Ranked variants of a nanobody against a BrnT family toxin

The target, a BrnT family toxin from Sphingomonadaceae or possibly one domain of it: MRGFEIEYDEAKRLKILEERGIDLADAGLVFEGKYSELLDDRQYYGEDRFRVWGYLHGRRVSLVWTPHGNRRRIITMRHAHGNEHKARLQTLD

The starting binder, a nanobody (VHH) of 124 residues: EVQLVESGGGVVQPGGSLRLSCAASGFTLSDYVAYWYRQAAGIERELIAAISTAGSTYYVDSVKGRFTISRDNSENTMYLQMNSLRAEDTGLYYCARLDYPPGGGYSGGLRRSWGQGTLVTVSS

Structure prediction before any mutation:
């Protein structure tokens, strides 16, 4: 069981679901498999942002999340090119 | 090849119910995000509901609470249960699957495979 809950903006969920065939409601599954995570602190907005490369239902994806209490707020998710995964996940093996 | 066949449309009074079916062949339905769209006369097709590979469901506000999308993996079929139907629900209802590019990367825009549509008419 994960120690966090997923949240997301419903309007963003619809946009990504329709445009990309990715449901942000499924983002928890990405954290249950193999993934690589990078803290993105290039802009100081008063919140940390993390980029993750992983898998959703066997397909390569990348997502951005930010902490919100005990929850992980998923900002966005997209399909990822194999070159991204090769660079990010092979360094973990 | 990839086929989606809608059925279950018909004429119903306001407040009535219909159950639409989308039978899939040539692919495993649960491996894809699957969608219901509707098209009223003179309007573009509009997304109304979706079911993800994990079984998560989505509905637009105009049908939320009245329509239920579901999937029966053993029958390779998706359903739309429509309750409390209104005149504005009249239209052609299509099921769709999002086509993923081979190899999982983006090389262009994603396209949908569509069924032929089934007509729903809500009239007094």

The site had two parts. On the helical side, the binder's CDR1, CDR2 and nearby framework met target R13, L14, L17, E18 and D26. On the other, CDR3 reached across target R20 and G21 to the strand residues R59, R60 and H79. Residues are numbered sequentially along each chain, not by an antibody scheme.

Nothing was measured in a lab: all structures were predicted, and each outcome was judged by a computed score for the interface. Every step was made from, and compared with, the best design up to that point, called the reference.

The first step was R112S in CDR3, where the arginine hydrogen-bonded to the backbone of target E18. Predicted affinity fell sharply. The variant could not be placed reliably on the target, so its contacts were unknown. Serine was probably too short to reach the backbone as arginine had.

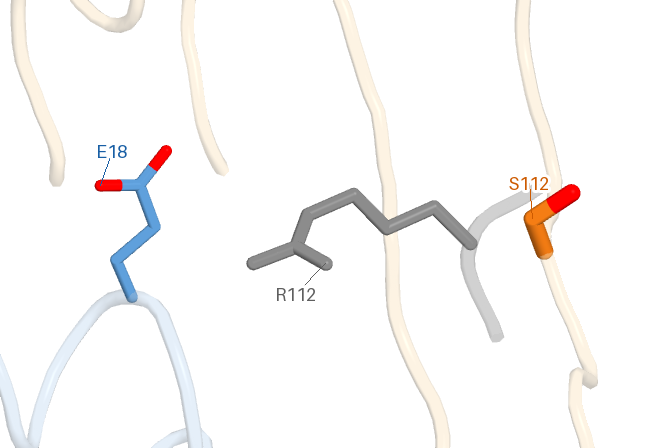
R112S overlaid on the reference pose near target E18, with the old side chain gray, the new one orange and target residues blue. Throughout, dashed lines are the polar contacts of just the one model drawn; the text goes by what most predictions agree on, which may be fewer bonds.

T57I changed a CDR2 threonine whose backbone hydrogen-bonded to target R13. The variant was superior by the score and became the reference. Isoleucine kept the same bond, so the contacts did not explain the gain. A more hydrophobic side chain that was still beta-branched may have supported the local backbone shape.

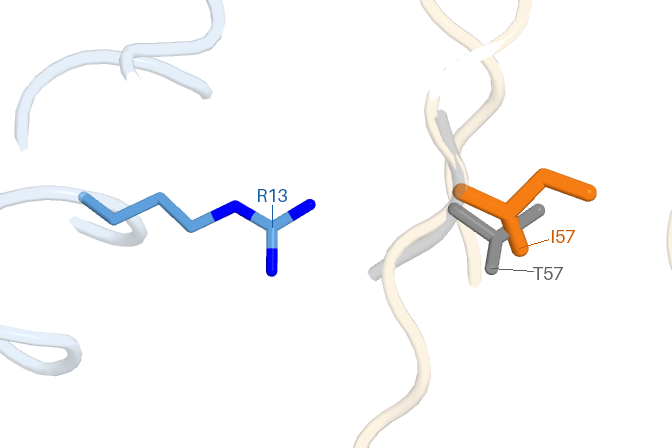
T57I in the binder, beside target R13.

G104S added a small polar side chain to a CDR3 glycine that only grazed target R60. It was far inferior by the score, and no dependable complex emerged. Glycine allows backbone angles and close approaches that other residues resist, and the loop may have needed one of these.

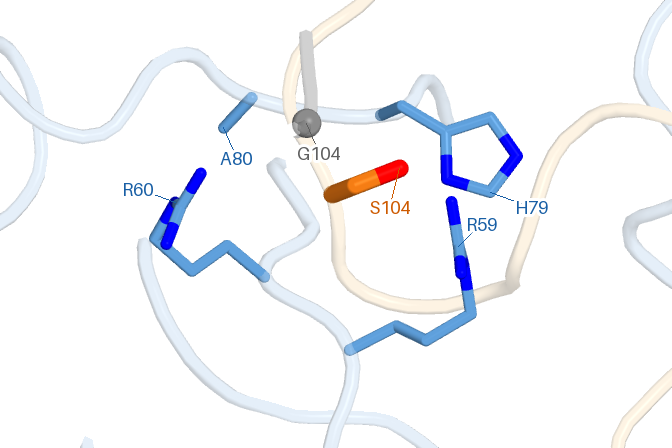
G104S overlaid on the reference pose, with target R59, R60, H79 and A80.

G104Y put an aromatic ring at the same position, on the fringe of target R60. Predicted affinity again fell steeply, and the binder's placement was uncertain. Since small and large side chains both fared badly, the loss of glycine itself was the likelier cause.

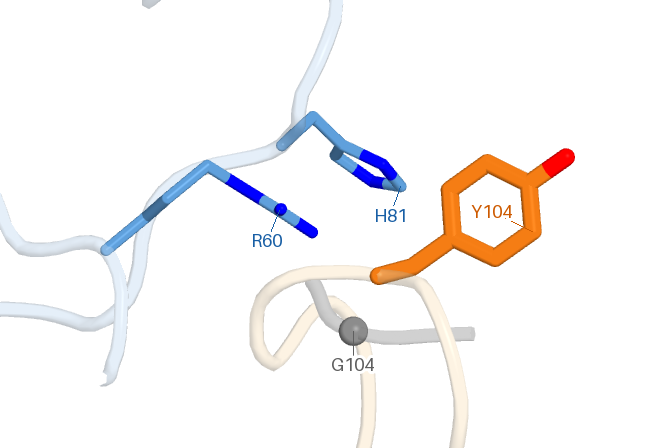
G104Y, shown with target R60 and H81.

In CDR1, Y35G removed a tyrosine that lay against target L17 and hydrogen-bonded to its backbone. The result was far inferior by the score. No trustworthy arrangement of the two chains was found, plausibly because glycine could supply neither the ring contact nor the bond.

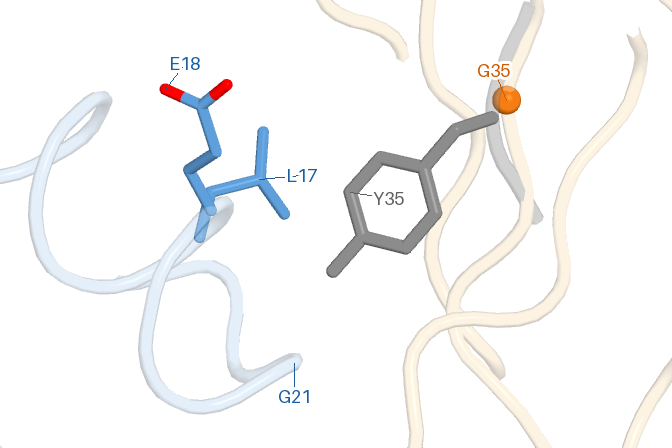
Y35G on the reference pose, near target L17, E18 and G21.

Y100F took the hydroxyl from a CDR3 tyrosine that bonded to the backbone of target G21 and rested against target R59 and H79. Predicted affinity fell. The ring kept both neighbours, and the backbones of binder F100 and P101 now bonded to target R59. The G21 bond was gone, however, as were the contacts of binder V33 with target G21 and binder L98 with target R20. The hydroxyl seemed to help seat the binder against this stretch of target backbone.

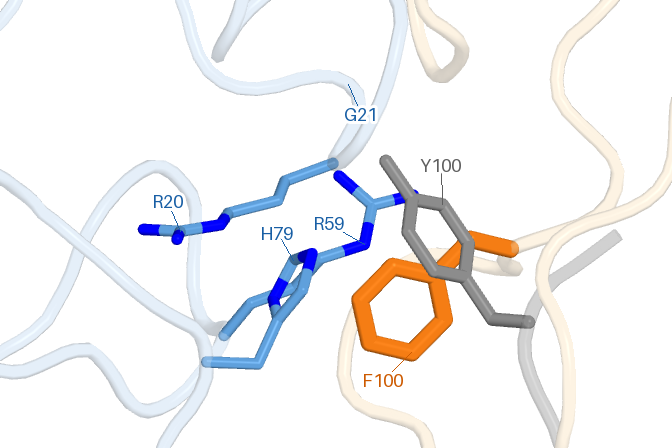
Y100F among target R20, G21, R59 and H79.

The next step combined Y100L, G104I and R112P. In the reference, the tyrosine engaged target G21, R59 and H79, the glycine brushed target R60, and the arginine bonded to the backbone of target E18. Predicted affinity fell a long way, leaving no credible model of the complex. Other substitutions at each position had already been costly alone, so the loss could not be assigned to any one of these.

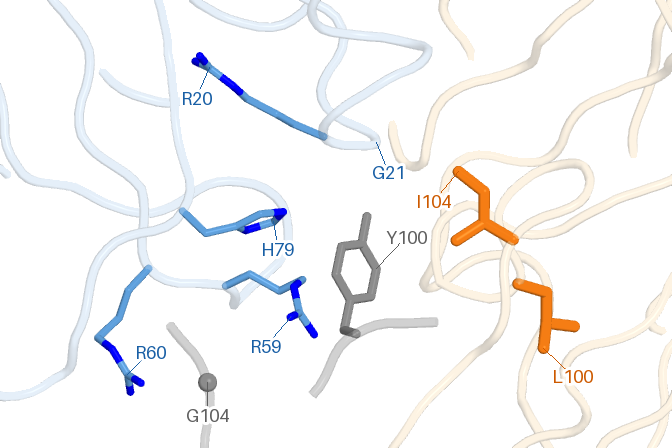
Y100L and G104I overlaid on the reference pose, with target R20, G21, R59, R60 and H79.

Y106W enlarged a CDR3 aromatic residue that touched target R20 and H79. Predicted affinity rose, and the substitution joined T57I in the reference. Tryptophan stayed against target H79 but no longer leaned on R20. Its broader ring may have covered the histidine better, though the contacts alone did not establish that.

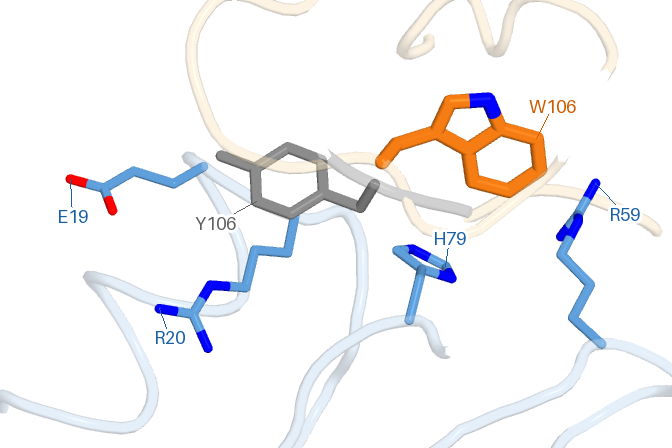
Y106W with target E19, R20, R59 and H79.

G103Q replaced a CDR3 glycine in marginal contact with target R60. This variant was inferior by the score and was set aside. Glutamine made the same faint contact, which left the decline unexplained. In this version of the loop it may have cost flexibility while adding no firm interaction.

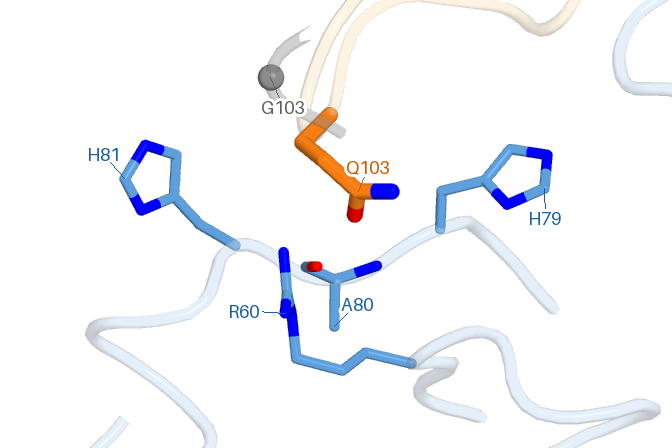
G103Q near target R60, H79, A80 and H81, with the reference laid onto the variant's pose.

Further along the loop, G105I changed a glycine that skimmed target H79, A80 and H81. There was a large fall in predicted affinity. Isoleucine lost those neighbours and made only a glancing contact with target R60, suggesting that its branched side chain did not fit and displaced the loop.

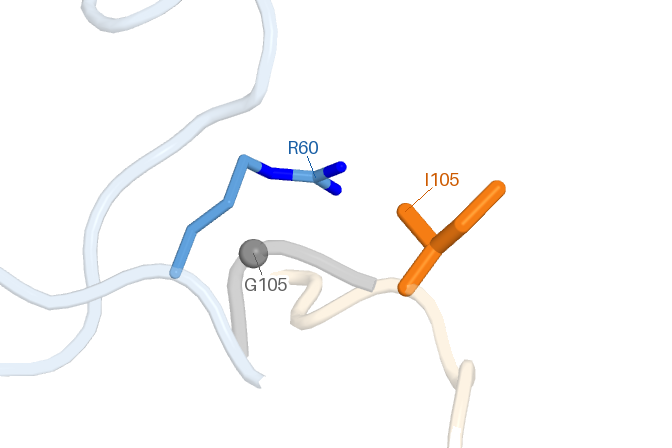
G105I beside target R60, with the reference laid onto the variant's pose.

Y58F removed the hydroxyl from a CDR2 tyrosine lying across target R13, L14 and L17. By the score it was far inferior. Phenylalanine touched the same residues, while binder L110 gained a contact with target R20 and binder V33 lost one with target L17. These modest shifts did not account for so large a drop. The hydroxyl may have had a polar role that the modelled contacts did not reveal.

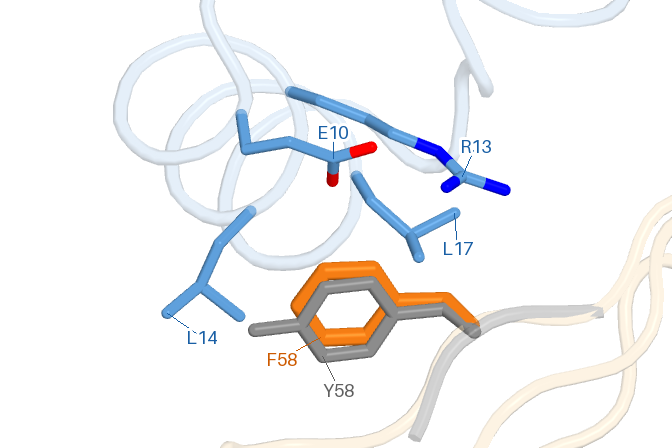
Y58F alongside target E10, R13, L14 and L17.

Y35F made the same chemical change at the tyrosine that touched target L17 and bonded to its backbone. Predicted affinity fell heavily, and the binder had no well-defined position on the target. Keeping the ring was not enough, which pointed to the hydroxyl's hydrogen bond as an important part of this residue's role.

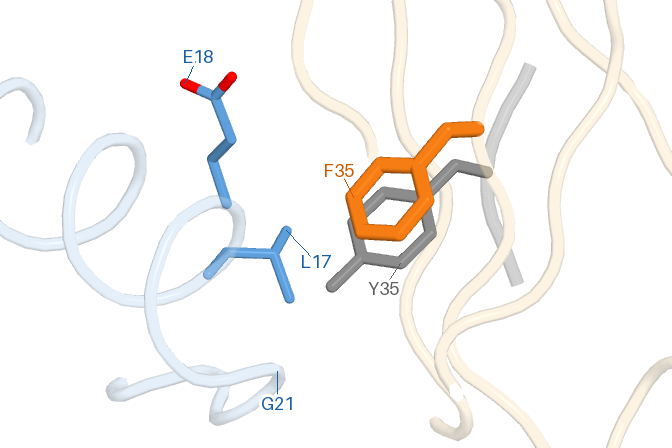
Y35F with target L17, E18 and G21.

I57D placed an acid where isoleucine had bonded through its backbone to target R13. It proved far inferior by the score, with no convincing docked structure. A nearby arginine was thus no guarantee that a negative charge would help. Aspartate favors an extended backbone less than threonine or isoleucine does, and it may have unsettled this part of CDR2.

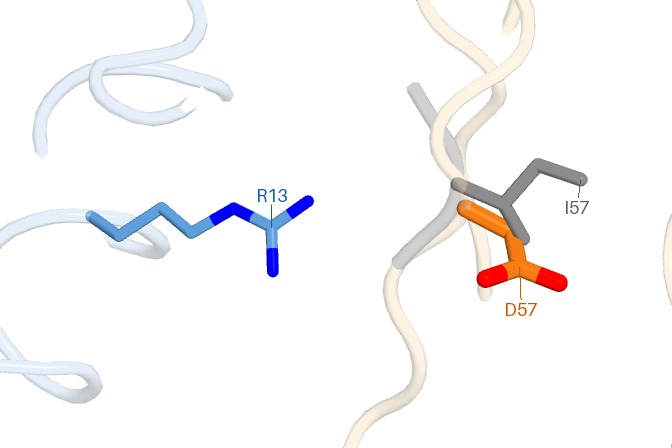
I57D next to target R13.

Y58S exchanged the ring that spanned target R13, L14 and L17 for a short side chain with a hydroxyl. Predicted affinity fell far below that of the reference, and the modelled complex was too uncertain to interpret. Serine presumably could neither cover the helix nor hold its hydroxyl where tyrosine did. Together with Y58F, this suggested that the whole tyrosine mattered.

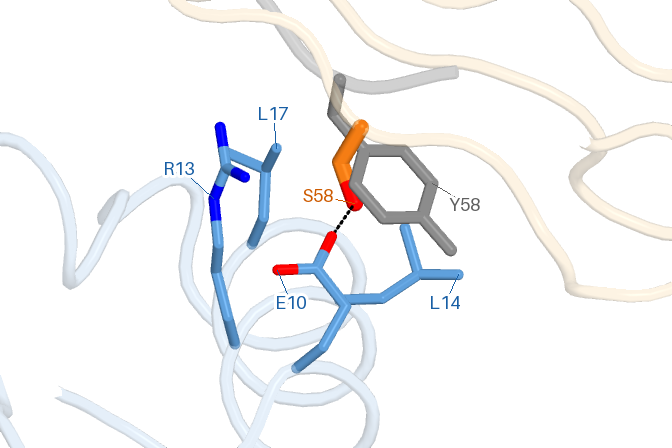
Y58S with target E10, R13, L14 and L17.

Y100N altered the tyrosine that sat against target R59 and H79 and, in this reference, bonded to the backbone of target R20. The variant was greatly inferior by the score and yielded no reliable binding geometry. Asparagine can form hydrogen bonds, but it probably lacked both the reach and the flat surface needed here.

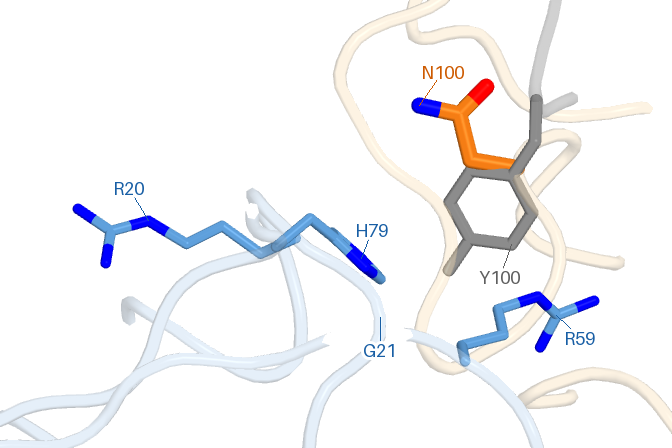
Y100N overlaid on the reference pose, with target R20, G21, R59 and H79.

L98P, G103Q and G109R were then made together in CDR3. Beforehand, the leucine touched target R20, glycine 103 grazed target R60, and glycine 109 had no consistent partner. Predicted affinity rose, and all three substitutions entered the reference. Binder P98 now lay against target G21, the backbone of Q103 bonded to target R60, and R109 rested on target E19.

Other binder residues adjusted too. Y100 gained contact with target G21 and P101 with target H79, while L110 formed a backbone-to-backbone hydrogen bond with target E19. T53 lost a hydrogen bond to target H57, and W106 lost its contact with target H79. The loop appeared to have reseated, perhaps stiffened by proline and drawn toward the acidic helix by arginine. No single substitution could be credited, and since G103Q had been unfavorable alone, it was either helpful in the new setting or carried by the other two.

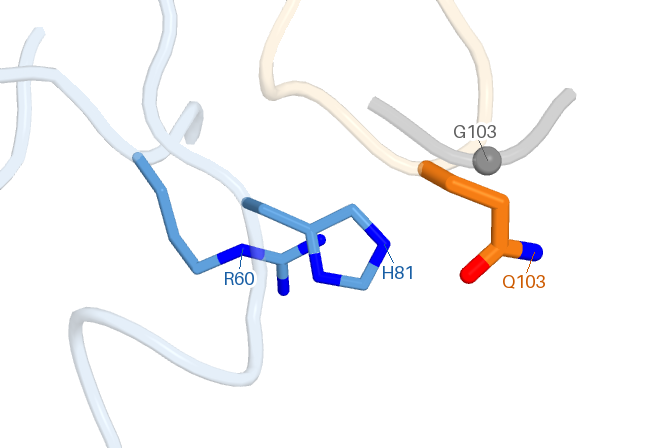
G103Q from the combined step, with target R60 and H81.

Y35I put a branched aliphatic residue in place of the tyrosine, which now touched target L17 and E18 and still bonded to the L17 backbone. Predicted affinity fell. Isoleucine made no lasting contact with the target, binder Y37 lost its hydrogen bond to target E18, and binder L47 picked up target L14. As with glycine and phenylalanine, the missing backbone bond was a likely cause. The penalty was smaller than theirs, but the reference had changed, so this did not show isoleucine to be the better replacement.

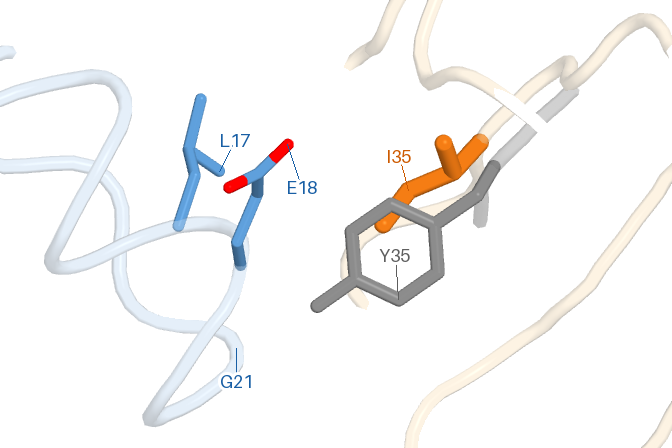
Y35I near target L17, E18 and G21.

P102D changed a CDR3 proline in light contact with target R60. The score rated it far inferior, and the prediction did not settle on a dependable complex. So slight a contact could hardly explain the loss. More likely, proline held the loop in a shape that aspartate could not maintain, despite the arginines nearby on the target.

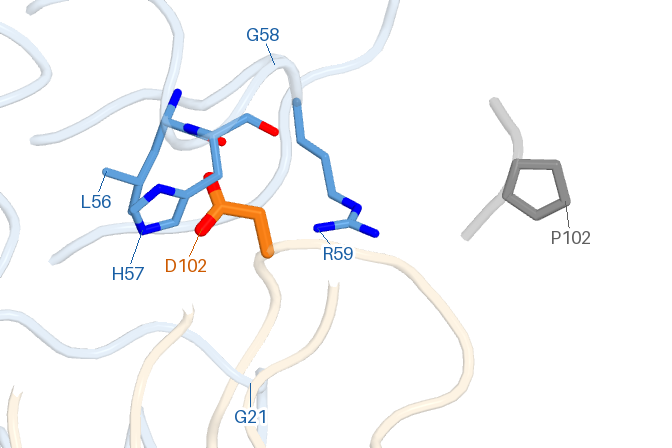
P102D overlaid on the reference pose, with target G21, L56, H57, G58 and R59.

The best design overall carried T57I, L98P, G103Q, Y106W and G109R. It was far superior to the start by the score, and its interface was predicted with confidence.

Its sequence: EVQLVESGGGVVQPGGSLRLSCAASGFTLSDYVAYWYRQAAGIERELIAAISTAGSIYYVDSVKGRFTISRDNSENTMYLQMNSLRAEDTGLYYCARPDYPPQGGWSGRLRRSWGQGTLVTVSS

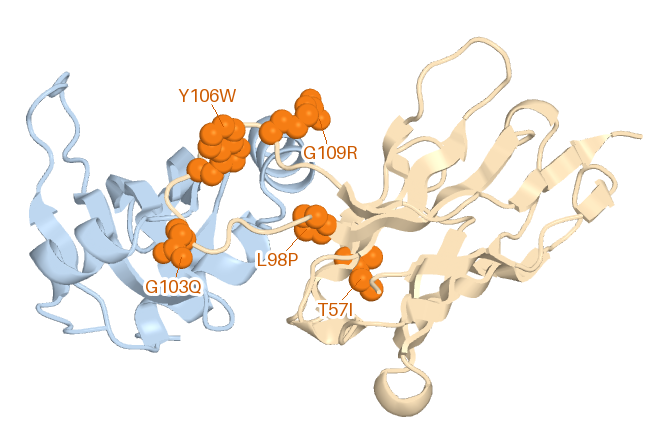
The whole final complex, with the target pale blue, the binder pale orange and the side chains that differ from the start as orange spheres.

Against this target, the predictions favored an interface built on three binder tyrosines. Y35 lay against target L17 and E18, Y58 covered target R13, L14 and L17, and Y100 met target G21, R59 and H79. Y35 and Y100 also hydrogen-bonded to the target's backbone, and even phenylalanine was inferior at all three positions. A long hydrogen-bond donor was favored at binder position 112, where arginine reached the backbone of target E18. Around these, binder S52 and S56 bonded to target D26, Y37 to target E18 and the D31 backbone to target R59, while binder V33, L47 and A50 supplied nonpolar contacts. Those supporting positions were never varied, so their preferences remained untested.

The predictions also favored isoleucine at binder position 57 and tryptophan at 106, although the tryptophan's advantage was seen only before CDR3 rearranged. Binder P98, Q103 and R109 were favored as a set. The changes to avoid were trimming or replacing the three tyrosines, shortening R112, adding side chains at G104 or G105, and placing aspartate at 57 or 102. Binder P102, G104 and G105 made little contact with the target, yet every replacement tried sharply lowered predicted affinity, probably because they gave CDR3 the shape that fitted this site.